Side-chain replacements in a nanobody designed against a bacterial anti-sigma factor antagonist

Target, the anti-sigma factor antagonist: MFIKKELSKEQVLLKISLPLDGETAVTFQEYLDELLAGPHKIITFDLTEVKAINSSSLGKILLFRQKLIDQVRTFQIRGCSDQLYSVFKLILFDRIIDIKKERTITI

Starting nanobody: EVQLVESGGGLVQPGGSLRLSCAASGGTISDAIIGWFRQAPGKEREFVAAILTVINYKAYADSVKGRFTISADNSKNTAYLQMNSLKPEDTAVYYCAKLLDSLNYDWGQGTLVTVSS

Co-folded model of the target and the binder:
């Protein structure tokens, strides 16, 4: 399940509770496109419940982040499992994305 | 199940070059994270480089940045590590690995690189 929650006029949270794979790819991209077109300056992902992610979905996250930088907007991850965090460290996403394992808000 | 086979290791003098190959079978690398790791005698396995093949995103350990280049050829289902300006401290068994969607790795068998005069 994808849950988008406006936290303030400046900040939106996307909570993801499904595997990020080929079956969810279209829906995931639709949420990314909606967030890119939206007004919020700070976009936060809660990935705490993401148990599987493919290479294409990691690529979507990276391209999404780049597009937000181009719009002078902030992307951060607040909430991910130890195993997913280890993947982010492997590909050095933690050097370019503000990632914390602790979530910002429980929904 | 993807099987990974490394090749291209060998003995090379300091300052020399080698190109390692990681050929995949039983699955594709075209939508994958492929990593290269190395393990020197008496040391823990360490990260060398990774590629996110779908967008050609590349990451390198600081110790190899500027000297090594990771790449992939989807038509040959093969990833490569071009190693230039090799140093004795690059001596190790080099492994390729594919990150699975389950966040586990499939590992190759390794190929030995020895940099010595």

The site comprised helical target residues, including S55, L58, L62, V87, L90 and I91, bordered by the loop from V50 to N54. The binder met it with all three CDRs and part of its framework. Numbering is sequential along each chain, not by an antibody scheme. All structures and effects on binding are plausible estimates from prediction, not measurements. Each step was compared with the baseline, the best design up to that point.

(1) L52R, I55F and L103R gave a much poorer predicted binder. No reliable complex emerged. The original side chains had rested on target L58, L62, L63, L84 and V87, a nonpolar surface probably ill suited to charged arginines.

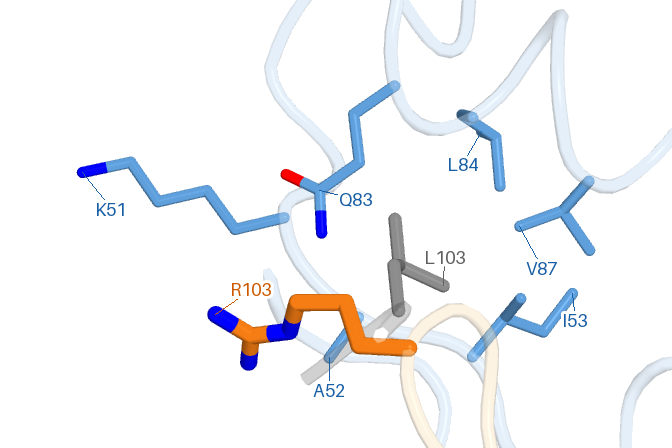
Binder L103R near target Q83, L84 and V87, with the old side chain gray, the new one orange and target residues blue. The close-ups each come from a single predicted structure, whose polar contacts are dashed; a bond that most other predictions lack is treated as absent in the text.

(2) L52I with L103I was far inferior by the score. The binder could not be placed with confidence. Isoleucine is as hydrophobic as leucine but branches nearer the backbone, so shape may have mattered in at least one position.

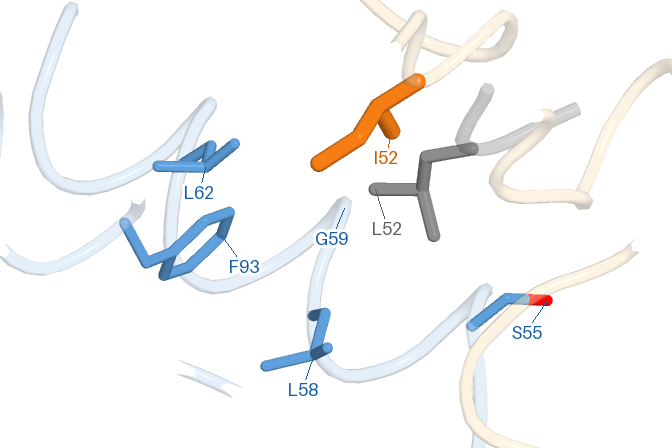
Binder L52I near target S55, L58 and F93.

(3) The CDR3 replacements L99M, L103M and Y105R made a poorer predicted binder. M99 lay against target I91 instead of V87, while M103 and R105 found no stable partners. Binder D101 also lost its backbone hydrogen bond to target I53, suggesting a loosened loop.

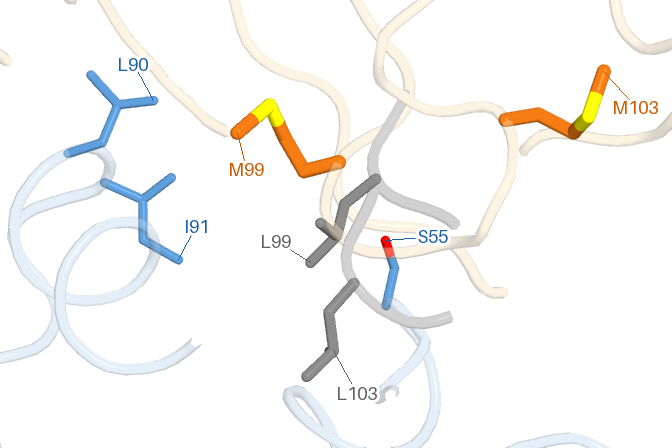
Binder L103M and L99M with target S55, L90 and I91, the old binder superposed on the new complex.

(4) By the score, D31R, L52M and L103F together were greatly inferior. With no dependable arrangement to inspect, the cause remained open. Removing the CDR1 aspartate that had hydrogen-bonded to the backbone of target S56 was one possibility.

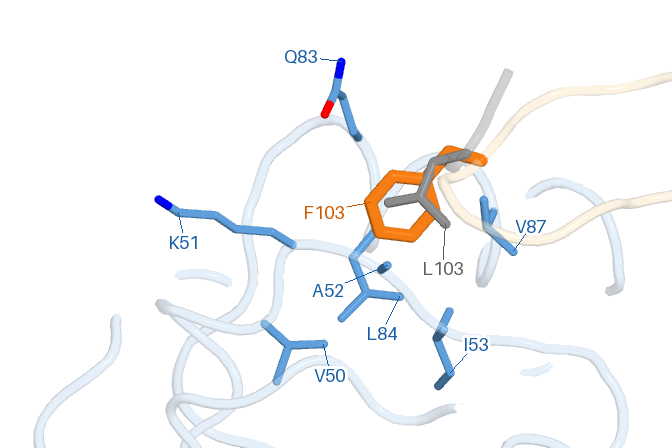
Binder L103F near target K51, A52, Q83 and V87.

(5) I55Y, S102Y and L103Q produced a far poorer predicted binder. Its position on the target was uncertain. Tyrosine may have been too large beside target G59, and glutamine too polar to take over leucine's place against target L84 and V87.

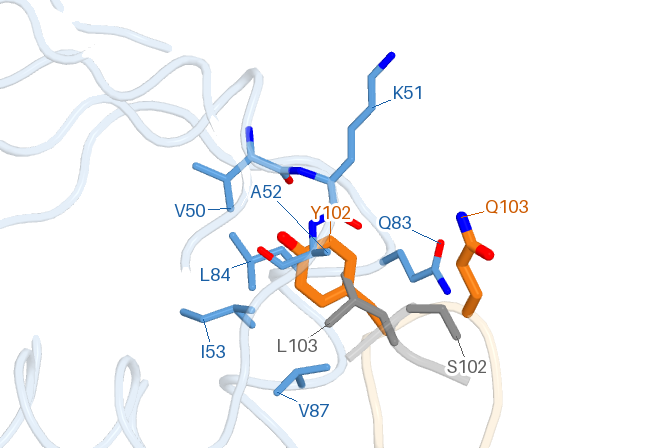
Binder S102Y and L103Q with target K51, Q83 and V87, the variant superposed on the earlier complex.

(6) S102F with Y105F was inferior by the score. F105 still covered target L90, and F102 settled between the target's K51–I53 loop and Q83, L84 and V87. However, binder D101 lost its hold on target I53 and N54, and binder L103 left target L84. The new ring apparently displaced its neighbours.

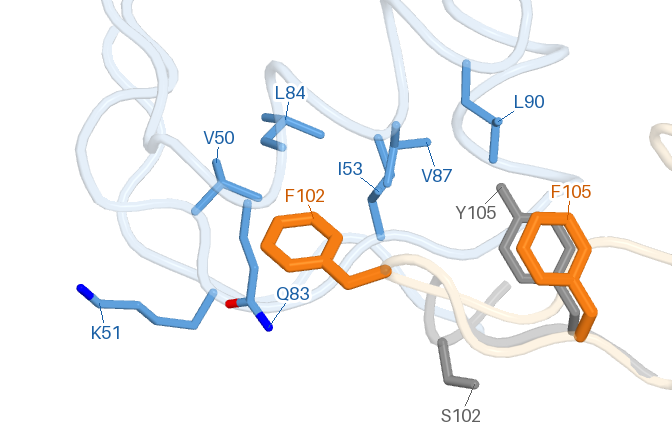
Binder S102F and Y105F with target I53, Q83, V87 and L90, the old binder superposed on the new complex.

(7) V54D, L99R and Y105R were about level with the baseline by the score, and were not kept. The binder shifted, and neither arginine preserved the nonpolar contacts with target V87 and L90. New hydrogen bonds from binder D54 to target S55, and from binder D31 to target N54 and S55, may have compensated.

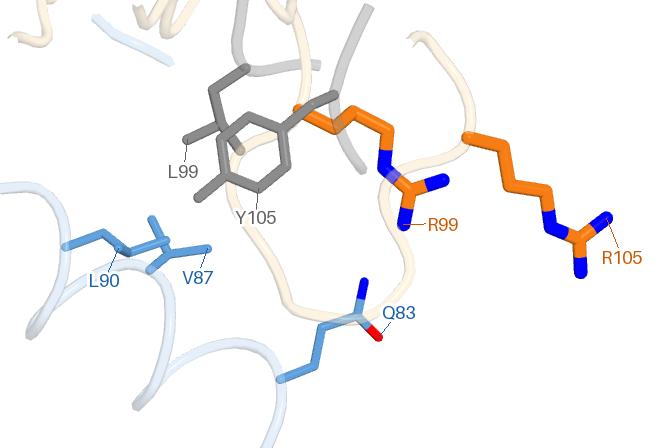
Binder L99R and Y105R near target Q83, V87 and L90.

(8) D101E with L103Y gave a better predicted binder, which became the baseline. Y103 retained leucine's contacts with target Q83, L84 and V87, extended across K51–I53, and hydrogen-bonded to the backbone of V50 and A52. A ring with a polar tip plausibly suited this meeting of nonpolar side chains and open backbone. E101 kept the backbone bond to target I53, though it approached the like-charged target D21. The two contributions were not separated.

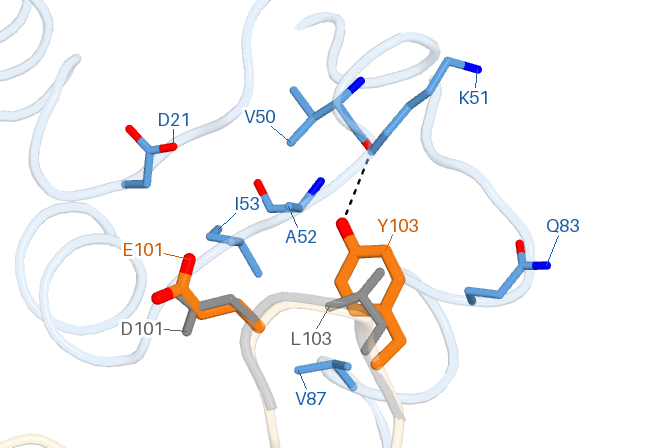
Binder L103Y and D101E with target D21, V50, A52, I53 and V87.

(9) The combination of I55V, E101G and Y103G was inferior by the score. The glycines only grazed the target, giving up the hydrogen bonds to its loop and probably making CDR3 more flexible. V55 still met target G59 but no longer L62 or L63.

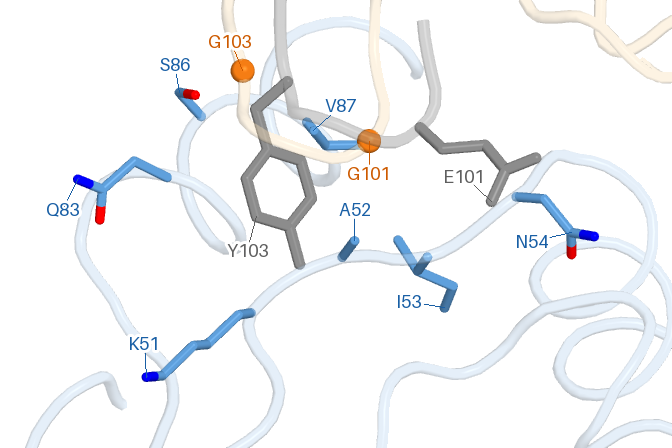
Binder Y103G and E101G near target A52, I53, N54 and V87.

(10) A much poorer predicted binder resulted from A50Y, E101I and Y103V. No trustworthy complex was obtained. Valine could not supply tyrosine's reach or hydroxyl, and a ring replacing binder A50 may have crowded target L90 and I91.

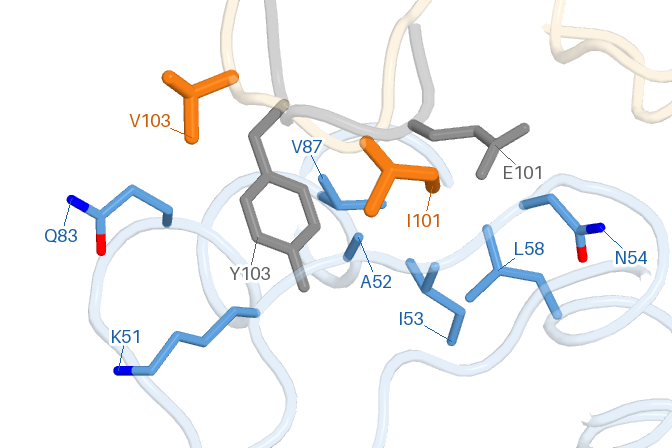
Binder Y103V and E101I with target A52, I53 and V87, the variant superposed on the earlier complex.

(11) In CDR1, D31T with I33S was far inferior by the score. The docking was again unresolved. Binder D31 had hydrogen-bonded to target S55 and S56, while I33 had lain against S55, L58 and I91. Two small hydroxyl residues presumably could not fill both roles.

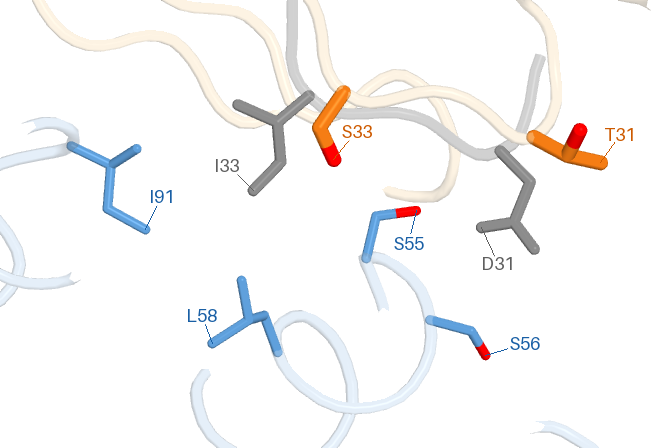
Binder I33S and D31T near target S55, S56, L58 and I91.

(12) I33V with Y105L was superior by the score and was carried forward. L105 maintained the contact with target L90, showing that a ring was unnecessary there, while V33 only brushed target S55, L58 and I91. Binder E101 was no longer close to target D21, but the contacts did not clearly explain the gain.

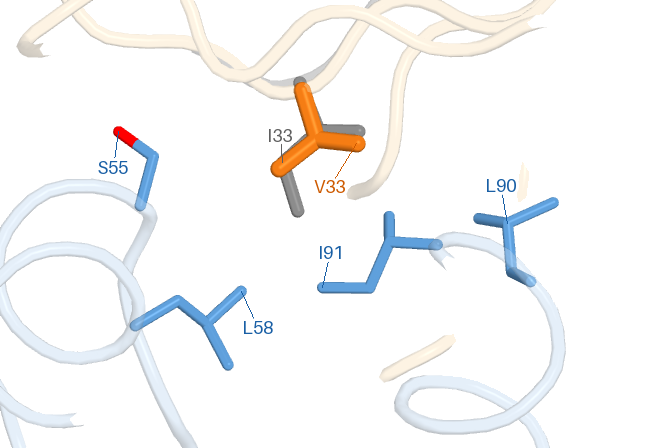
Binder I33V near target S55, L58 and I91.

(13) L52I and T53I in CDR2 yielded a poorer predicted binder. I52 exchanged target S55 and L58 for F93, and the new isoleucine at binder position 53 made no lasting contact. Binder D31 and A32 lost hydrogen bonds to target S55 and S56, a likely source of the decline.

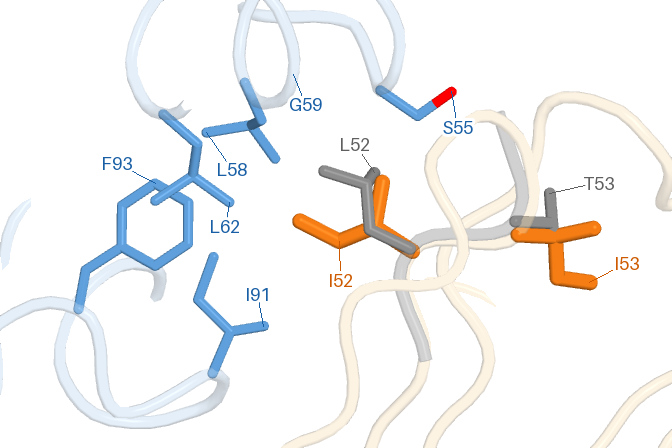
Binder L52I and T53I with target S55, L58 and F93.

(14) L52I, S102N and N104G made a comparable predicted binder, and the baseline stood. I52 again met target F93, this time without the loss of CDR1 hydrogen bonds, which hinted that T53I had contributed to the previous decline. Binder positions 102 and 104 had little contact before or after.

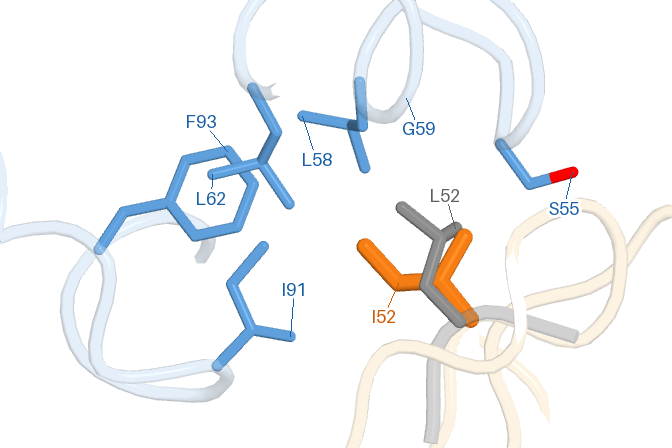
Binder L52I near target L58, L62 and F93.

(15) L52I, V54I and I55V proved superior by the score and formed the new baseline. I52 touched target F93, the longer I54 gained a firm contact with target S56, and V55 kept target G59 and L63 while releasing L62. Redistributing nonpolar bulk may have fitted CDR2 more closely to the helix, although no replacement was tested alone.

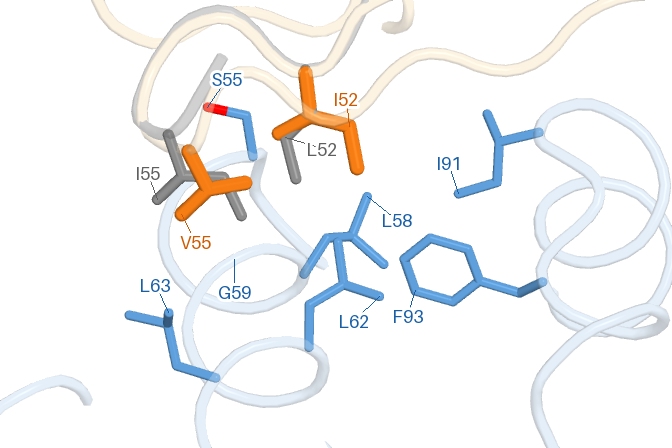
Binder L52I and I55V with target G59, L62, L63 and F93.

(16) With Y57F and L99I, the design was a poorer predicted binder. F57 still lay against target L62, F93 and I96 but, lacking a hydroxyl, lost the hydrogen bonds to the backbone of I91 and L92. Since I99 kept target V87 and added L90, the missing hydroxyl seemed the likelier cause.

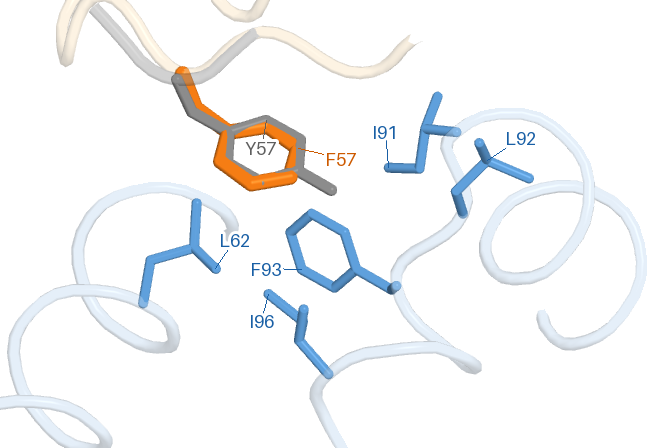
Binder Y57F with target L62, I91, L92, F93 and I96.

(17) L99A with Y103L was greatly inferior by the score. L103 retained most of tyrosine's nonpolar contacts but not its hydrogen bonds to target V50 and A52. A99 no longer reached target V87, and binder L105 lost target L90, so CDR3 probably weakened on both sides.

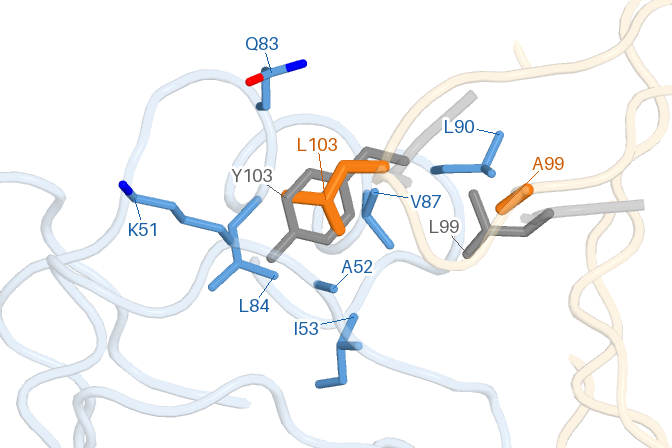
Binder Y103L and L99A near target A52, Q83, V87 and L90.

The best design came from step 15. It carried I33V, L52I, V54I, I55V, D101E, L103Y and Y105L, and was a far better predicted binder than the start, with a confidently modelled interface.

Final nanobody: EVQLVESGGGLVQPGGSLRLSCAASGGTISDAVIGWFRQAPGKEREFVAAIITIVNYKAYADSVKGRFTISADNSKNTAYLQMNSLKPEDTAVYYCAKLLESYNLDWGQGTLVTVSS

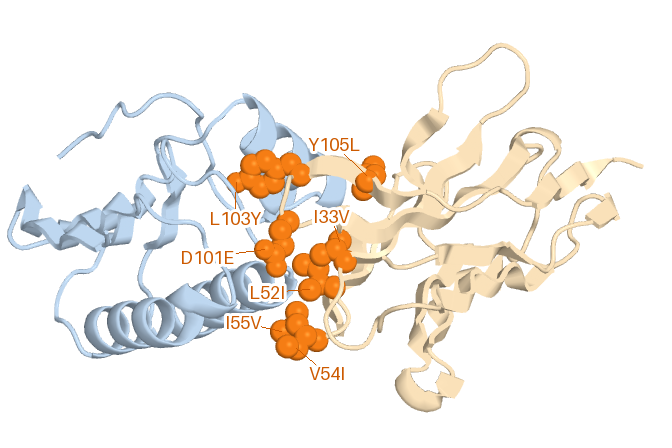
The final complex, with the target pale blue, the binder pale orange and side chains differing from the start as orange spheres.

Against this target, the predictions favored a nonpolar face secured by hydrogen bonds to the target's backbone. Tyrosine suited binder positions 57 and 103, pairing a ring with bonds near target I91–L92 and V50–A52, respectively. Medium aliphatic residues suited CDR2 positions 52, 54 and 55, as well as position 33 and positions 99 and 105 over target V87 and L90. Binder A32 and E101 bonded through their backbones to target S55 and I53. In the framework, F37 and F47 covered target L90, and D62 formed a salt bridge with target R95.

The predictions argued against small residues at binder positions 99 and 103, charge or aromatic bulk in place of the CDR2 aliphatics, and loss of either tyrosine's hydroxyl or the CDR1 hydrogen bonds. Because every step combined replacements, these preferences remained inferences.